Substitutions in a nanobody against a STAS/SEC14 domain-containing protein

The target is a STAS/SEC14 domain-containing protein from Gammaproteobacteria.

Target sequence: MPRLGFAEYHLIEENIVHFITGEGAKLDIEQANTCLDVYRQLDRPLGILVDRSNAYSSSLEFIMMIAELKQIKALAVYVPNQRSAKVADSQKLFFPIPFQYFYEKDEAINWIKQHLD

Starting nanobody, numbered sequentially rather than by an antibody scheme: QVQLQESGGGLEQPGGSLRLSCATSGVVSNLLMLGWYRQAPGKQRELVATFILDPVILYADFVEGRFTISRDNAKNTVYLQMNGLRPEDTAVYYCHAKIYDRLRDKKIHYWGQGTQVTVSS

The predicted pose of the binder on its target:
């Protein structure tokens, strides 16, 4: 599957974006702008499922830019282990919207649906 | 005006393959999305795969790696390679383009007439 950049985007039920960080991805301002531009094209409220199965790094700038996007109504983070969970938990403080980590993707998706109109 | 013409639909067995083509014509500037939606009887039209803000690709999660979108800019054609077909893939598949029309200062959606894909055994 051809891709350029740092992540894959998959759409669940038309209103949940499954964002899968690529192995070794470095998420900074440029990557945040890409995410924001993609989400804006969908022209509707979205839930985001952030899939952190792969190793990656992110800047504070990336986190803050994502957290400011009003189009996102809920953000769930799928984490493969407790180390990743602790990182997600530390990032929760930057999000003014419903934000929660999960060890199971299906639970995350169901939780997001509860926050979408 | 943009015109979209699909071809390549048909009847296949589960596990089979089809390649859909969409020829595009007209002025295609400021292209925001170019790809495929589908609609099964009694269901709403849903995204399958699209180029969105070149070079990003967005796939529906149900594709599960079975379909691949590609394009040939020299032929003004976008393709959907469909492998591992399942009965639930049965639907009319529509080519879709979204452009920004600078003259009208608005975003416009264009749709093809659709091509039927039927998967049975």
């Amino acid at each position: 599957m051809p891709r350029l950049g740092f992540a894959e985007y998959h759409l669940i039920e038309e209103n949940i974006v499954h964002f899968i960080t690529g192995e070794g991805a470095k998420l900074d301002i440029e990557q945040a702008n890409t995410c924001l531009d993609v989400y804006r094209q969908l022209d509707r409220p979205l839930g985001i499922l952030v899939d952190r199965s792969n190793a990656y790094s992110s800047s504070l700038e990336f986190i803050m830019m994502i957290a400011e996007l009003k189009q996102i109504k809920a953000l769930a983070v799928y984490v493969p282990n407790q180390r990743s969970a602790k990182v997600a938990d530390s990032q929760k403080l930057f999000f003014p919207i419903p934000f929660q980590y999960f060890y199971e993707k299906d639970e995350a998706i169901n939780w997001i649906k509860q926050h979408l109109d | 005006q943009v015109q979209l013409q699909e071809s390549g639909g048909g009847l296949e067995q589960p596990g089979g393959s089809l390649r859909l083509s969409c020829a595009t014509s007209g002025v295609v500037s400021n292209l925001l999305m170019l790809g495929w939606y589908r609609q099964a009887p009694g269901k709403q039209r849903e995204l399958v795969a699209t180029f969105i803000l070149d070079p990003v690709i967005l796939y529906a999660d149900f594709v599960e790696g079975r379909f691949t979108i590609s394009r040939d800019n020299a032929k003004n054609t976008v393709y959907l390679q469909m492998n591992g077909l399942r009965p639930e893939d049965t639907a009319v598949y529509y080519c879709h383009a979204k452009i920004y029309d600078r003259l009208r200062d608005k975003k416009i959606h264009y749709w093809g007439q659709g091509t039927q894909v039927t998967v049975s055994s």

All structures and effects described here come from computational prediction, not measurement.

The first variant, p.Lys107Tyr, leaves predicted affinity about the same. In the parent, Lys107 of CDR3 forms a salt bridge with Asp43 in a target loop, whereas tyrosine finds no steady partner. The bridge seems dispensable, perhaps because the binder's Lys98 also pairs with Asp43. The parent is kept.

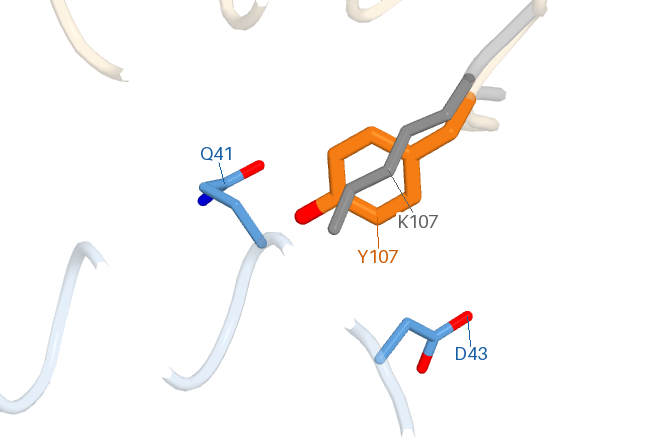
The p.Lys107Tyr substitution near target Gln41 and Asp43, with the old side chain gray, the new one orange and target residues blue. The close-ups each come from a single predicted structure, whose polar contacts are dashed; the discussion ignores those that don't recur across predictions.

With p.Leu32Phe/p.Leu58Arg, the modelled interaction gets much weaker. Leu32 of CDR1 normally rests against target Gln41, while Leu58 of CDR2 lies among Tyr9, His10 and Leu11 of a target strand and Leu42 of a helix. The variant has no reliable placement on the target. A charged arginine may suit this largely nonpolar site poorly, but the phenylalanine could also be responsible.

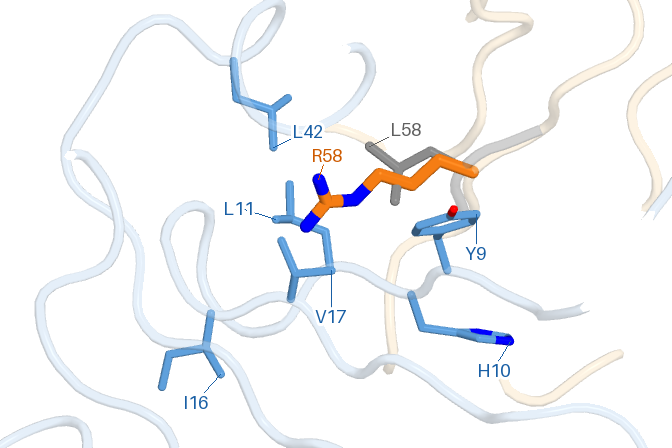
The p.Leu58Arg substitution overlaid on the parent's pose, near target Tyr9, His10, Leu11 and Leu42.

Predicted affinity is far lower for p.Val56Glu/p.Tyr59Phe. Both positions are in CDR2: Val56 touches target Tyr9 and Val38, and Tyr59 touches Met1 while its backbone hydrogen-bonds to the backbone of Tyr9 and Leu11. The variant's binding mode is uncertain. Placing a carboxylate against nonpolar groups seems costlier than removing a hydroxyl, though the two effects are not separated.

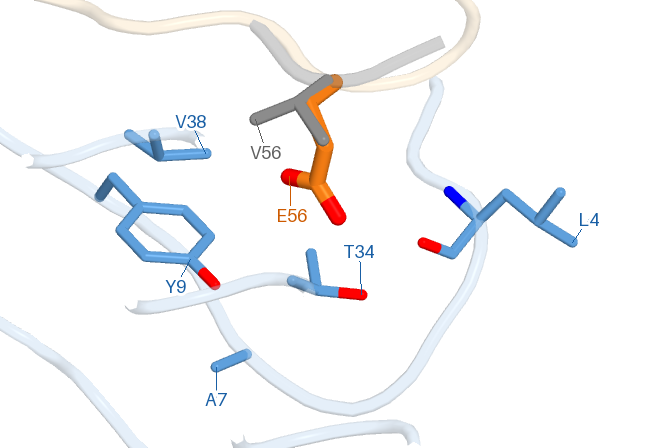
The p.Val56Glu substitution overlaid on the parent's pose, near target Tyr9, Thr34 and Val38.

The modelled interface deteriorates sharply with p.Ile52Leu/p.Tyr59Gly. Ile52 of CDR2 sits against Val38 and Gln41 on the target helix. Leucine keeps its size but moves its branch point, while glycine removes the whole side chain at 59. No dependable complex emerges to show which contacts suffer.

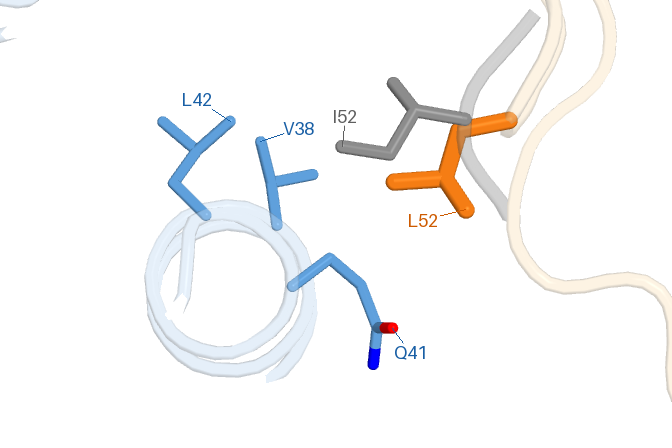
The p.Ile52Leu substitution overlaid on the parent's pose, near target Val38, Gln41 and Leu42.

On its own, p.Tyr59Gly also makes the modelled interaction much weaker. Again the nanobody cannot be placed with confidence. Glycine can still form backbone hydrogen bonds, but its flexibility may loosen the segment that pairs with target Tyr9 and Leu11, and the side-chain contact with Met1 is no longer possible. This substitution is enough to account for the previous result, so the effect of leucine at 52 remains unknown.

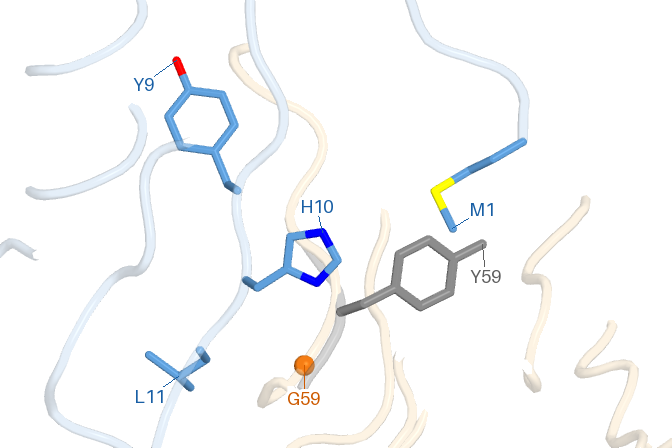
The p.Tyr59Gly substitution overlaid on the parent's pose, near target Met1, Tyr9, His10 and Leu11.

For p.Leu32Phe/p.Leu58Tyr, predicted affinity is much lower. Aromatic rings replace the leucines that meet target Gln41 and the site between strand and helix, and the model settles on no clear arrangement. Tyrosine may be too bulky at 58, but both variants with Phe32 also change 58, so neither position can be singled out.

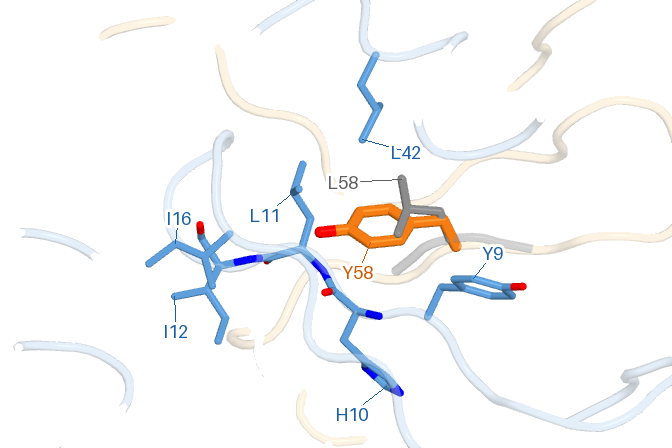
The p.Leu58Tyr substitution overlaid on the parent's pose, near target Tyr9, His10, Leu11 and Leu42.

The pair p.Leu58Gln/p.Tyr59Trp greatly weakens the modelled interaction. Glutamine brings a polar amide to where leucine meets target Leu11 and Leu42, and tryptophan enlarges the residue that pairs with the target strand. Either could disturb the fit, and the predicted complex is too uncertain to say which.

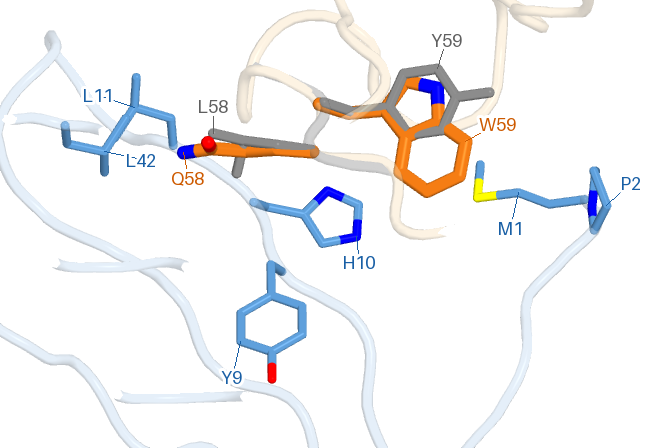
The p.Leu58Gln/p.Tyr59Trp substitutions overlaid on the parent's pose, near target Met1, Tyr9, Leu11 and Leu42.

With p.Leu53Asp/p.Tyr59Glu, the modelled interface deteriorates severely. Leu53 of CDR2 lies against target Asp37 and Gln41, so aspartate would bring like charges together, while glutamate removes the ring at 59. Both are plausible causes, but there is no trustworthy structure to test them against.

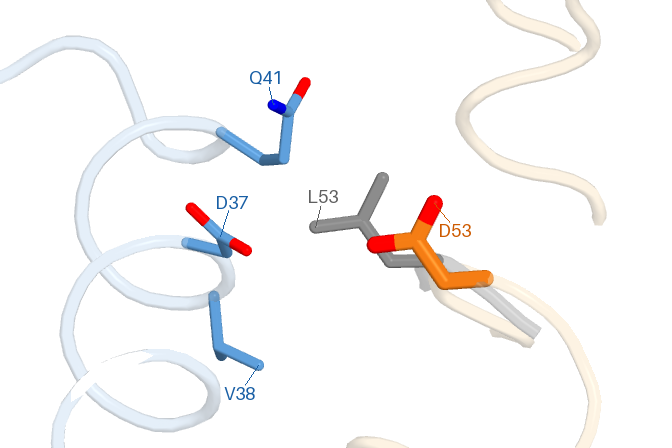
The p.Leu53Asp substitution overlaid on the parent's pose, near target Asp37, Val38 and Gln41.

Predicted affinity is lower for p.Lys98Leu. Lys98 of CDR3 forms a salt bridge with target Asp43 and a hydrogen bond to the backbone of Gln41; leucine can make neither and only grazes Gln41. The binder's Lys107 gains hydrogen bonds to target Gln41 and the Arg40 backbone, while Val56 loses contact with Val38. Of the two lysines, Lys98 appears to matter more.

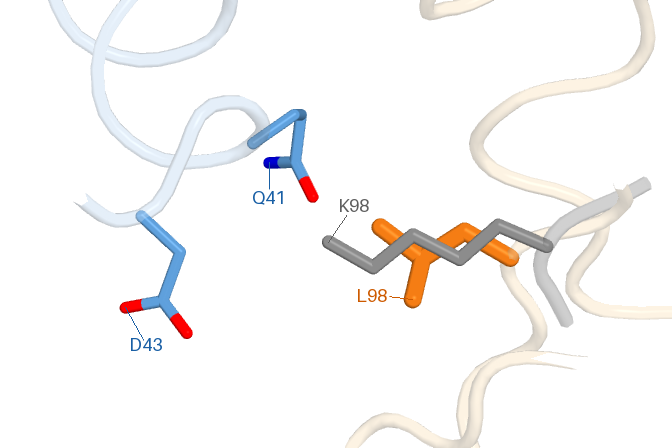
The p.Lys98Leu substitution near target Gln41 and Asp43.

The modelled interaction gets far weaker with p.Leu53Asn/p.Leu58Phe. Asparagine replaces the leucine beside target Asp37 and Gln41, phenylalanine replaces the one beside Leu11 and Leu42, and no convincing binding mode remains. Every replacement of Leu58 so far accompanies a large loss, which suggests a site shaped for leucine, although each comes with a second substitution. The starting nanobody remains the parent.

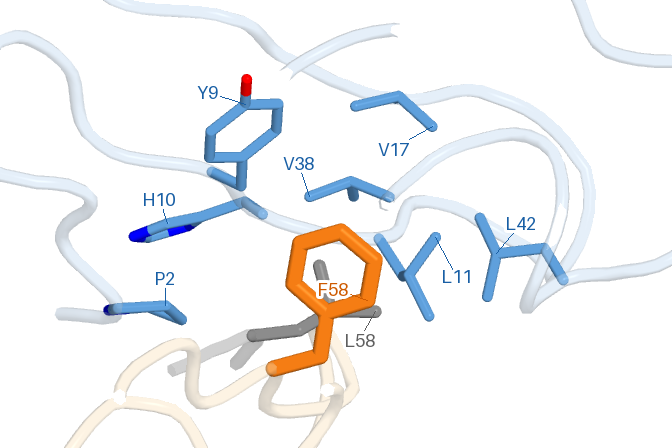
The p.Leu58Phe substitution near target Tyr9, Leu11, Val38 and Leu42.

The variant p.Pro55Met/p.Ile57Val leaves the modelled interface about as good as before. In CDR2, Pro55 only brushes target Leu4, whereas methionine reaches Thr34 on the helix. Position 57 stays in marginal contact with either side chain. The binder's Met33 gains contact with target Gln41 as Leu53 loses it. These small exchanges bring no net benefit and are not retained.

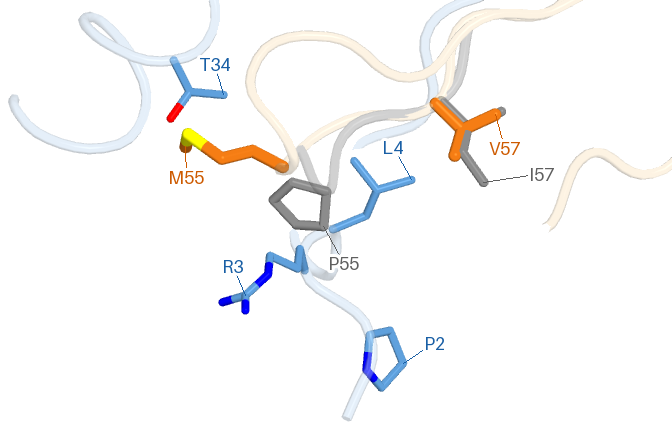
The p.Pro55Met/p.Ile57Val substitutions near target Pro2, Leu4 and Thr34.

Predicted affinity is essentially unchanged by p.Ile99Val. Neither side chain at this CDR3 position makes lasting contact with the target, which probably explains why removing a methyl group matters so little. The parent keeps Ile99.

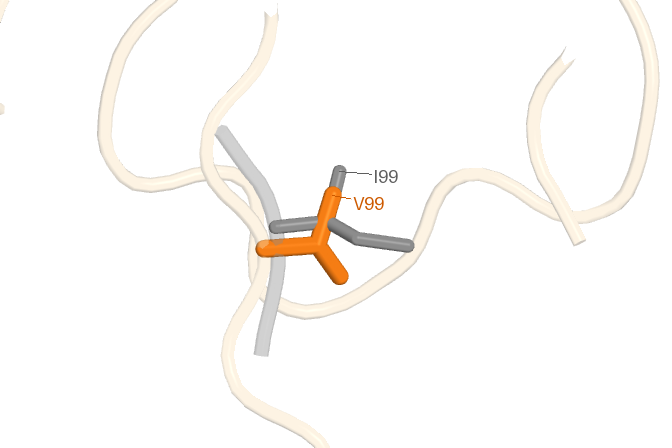
The p.Ile99Val substitution, with no target residue close enough to be drawn.

With p.Val56Ile/p.Arg102Glu, the modelled interface improves. Isoleucine keeps valine's contacts with target Tyr9 and Val38, and its extra carbon may fill the space between them better. Position 102 in CDR3 has no steady target contact with either charge. That makes Ile56 the likelier contributor, though it is not tested alone. This variant becomes the parent.

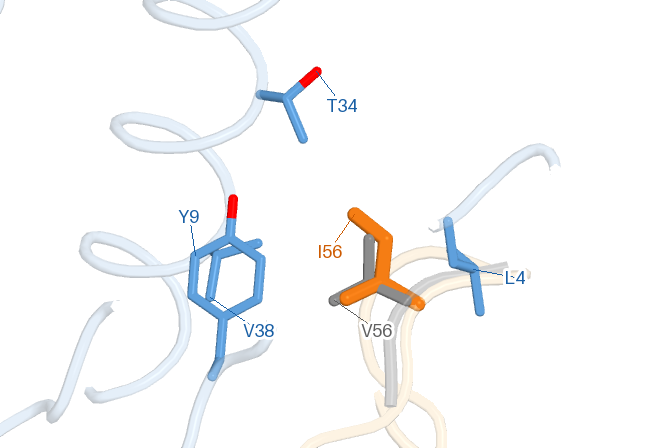
The p.Val56Ile substitution near target Leu4, Tyr9, Thr34 and Val38.

Predicted affinity is higher with p.Leu53Lys. In the current parent, Leu53 touches target Asp37, Val38 and Gln41. Lysine gives up the latter two but still lies against Asp37 and now forms a salt bridge with it. Nearby, the binder's Met33 meets Gln41, Ile56 reaches Thr34, and Tyr59 recovers a backbone hydrogen bond with Tyr9 seen in the starting complex. A positive charge seems to suit this acidic spot on the helix, and Lys53 is carried forward.

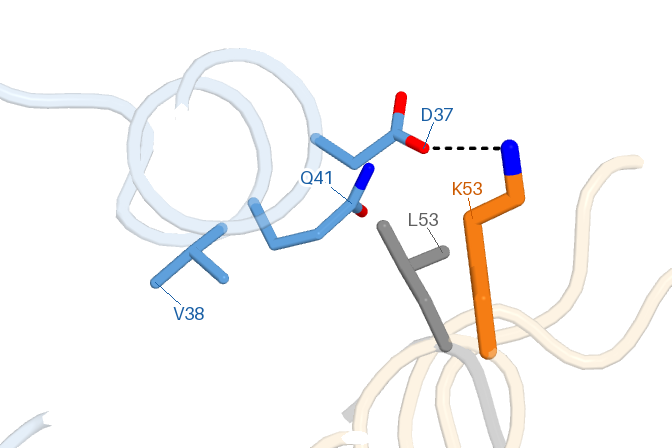
The p.Leu53Lys substitution near target Asp37, Val38 and Gln41.

The modelled interaction gets stronger with p.Asp54Gly/p.Pro55Arg. Neither original residue holds a contact with the target in this parent. Arg55 now forms its own salt bridge with target Asp37. Gly54 makes no steady contact, but it removes a negative charge and may help the loop turn, so the credit cannot go to arginine alone. Both substitutions join the parent.

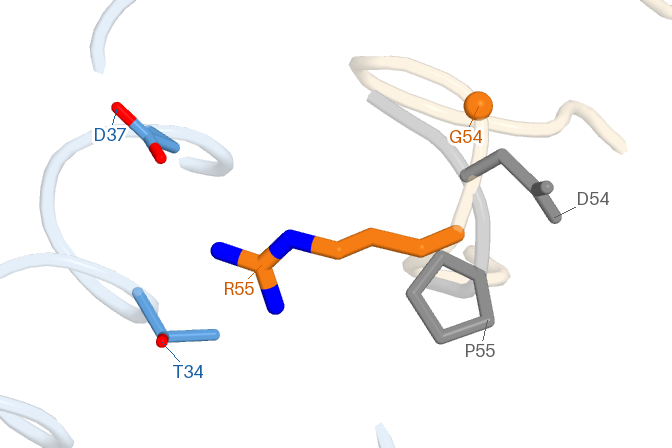
The p.Asp54Gly/p.Pro55Arg substitutions near target Thr34 and Asp37.

For p.Lys53Asn/p.Val56, meaning p.Lys53Asn/p.Ile56Val, predicted affinity is lower. Asparagine offers target Asp37 a hydrogen bond in place of lysine's salt bridge and packing. Valine still touches Tyr9 and Val38 but no longer reaches Thr34. Either loss could contribute, and the parent keeps Lys53 and Ile56.

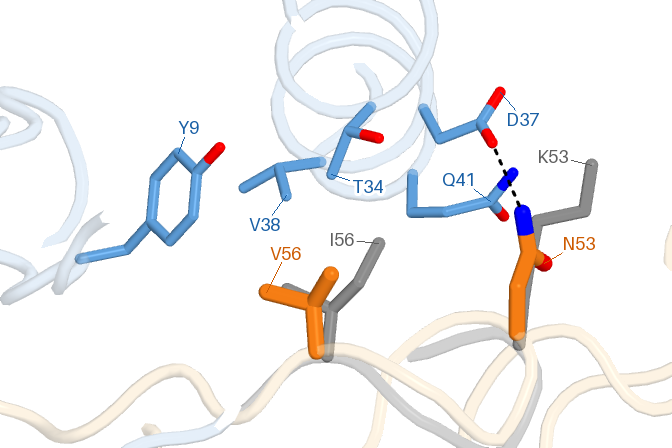
The p.Lys53Asn/p.Ile56Val substitutions near target Tyr9, Thr34, Asp37 and Val38.

The modelled interface deteriorates greatly with p.Arg55His/p.Ile56Tyr. Histidine, shorter and mostly uncharged, loses arginine's bridge to target Asp37. Tyrosine touches Thr34 and Val38 and adds a hydrogen bond to Thr34, but loses isoleucine's contact with Tyr9. The new bond evidently does not make up for what the pair gives away, and the variant is set aside.

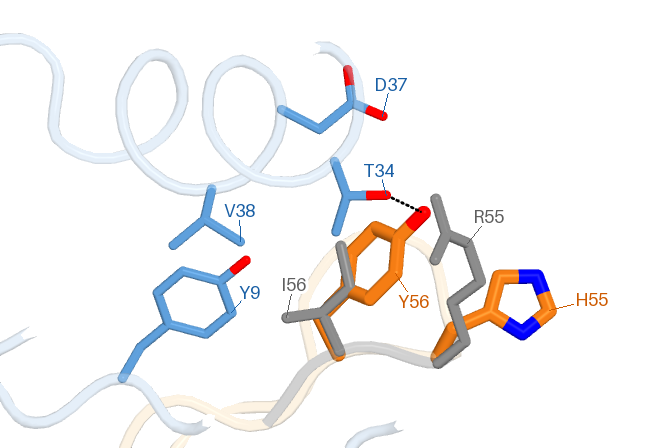
The p.Arg55His/p.Ile56Tyr substitutions near target Tyr9, Thr34, Asp37 and Val38.

With p.Phe51Val, the modelled interaction stays about the same. Neither the ring nor the smaller valine at this CDR2 position engages the target steadily, so the parent is retained.

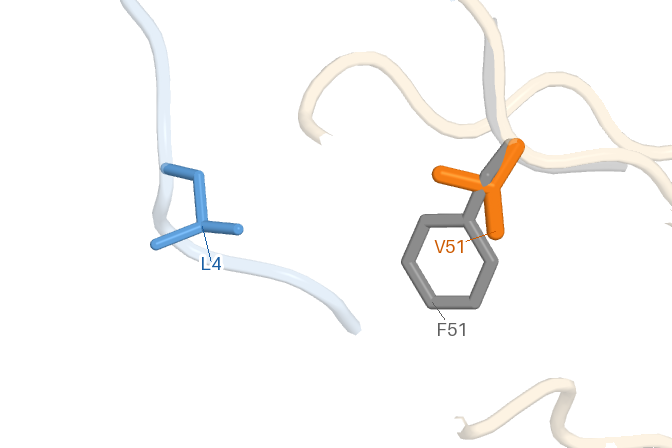
The p.Phe51Val substitution near target Leu4.

The best design overall is therefore p.Leu53Lys/p.Asp54Gly/p.Pro55Arg/p.Val56Ile/p.Arg102Glu. Its predicted affinity is far higher than that of the starting nanobody, and its interface is modelled with confidence.

Final sequence: QVQLQESGGGLEQPGGSLRLSCATSGVVSNLLMLGWYRQAPGKQRELVATFIKGRIILYADFVEGRFTISRDNAKNTVYLQMNGLRPEDTAVYYCHAKIYDELRDKKIHYWGQGTQVTVSS

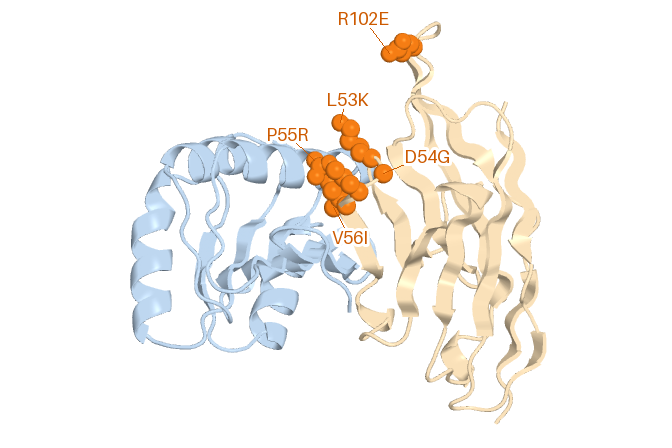
The whole final complex, with the target pale blue, the binder pale orange and the side chains that differ from the start shown as orange spheres.

Against this target, the predictions favor a binder that pairs with the strand from Tyr9 to Leu11 and covers the nonpolar surface between that strand and the helix. Binder Tyr59 and framework Asp61 provide the backbone pairing, with framework Leu47 packed against target Leu11. Aliphatic side chains do best over the nonpolar surface: Leu58 against target Tyr9, His10, Leu11 and Leu42, Ile56 against Tyr9, Thr34 and Val38, and Ile52 against Val38. Binder Leu32 and Met33 cover target Gln41.

Around this core, the predictions favor long, positively charged side chains facing the target's aspartates: Lys53 and Arg55 toward Asp37, and Lys98 toward Asp43. Binder positions 51, 99 and 107 tolerate the substitutions tried. The clearest things to avoid are glycine at 59 and exchanging Lys98 for a nonpolar residue such as leucine. Charged, polar or aromatic replacements at 56 and 58, and an acidic residue at 53, also look unfavorable, although that evidence comes only from paired substitutions.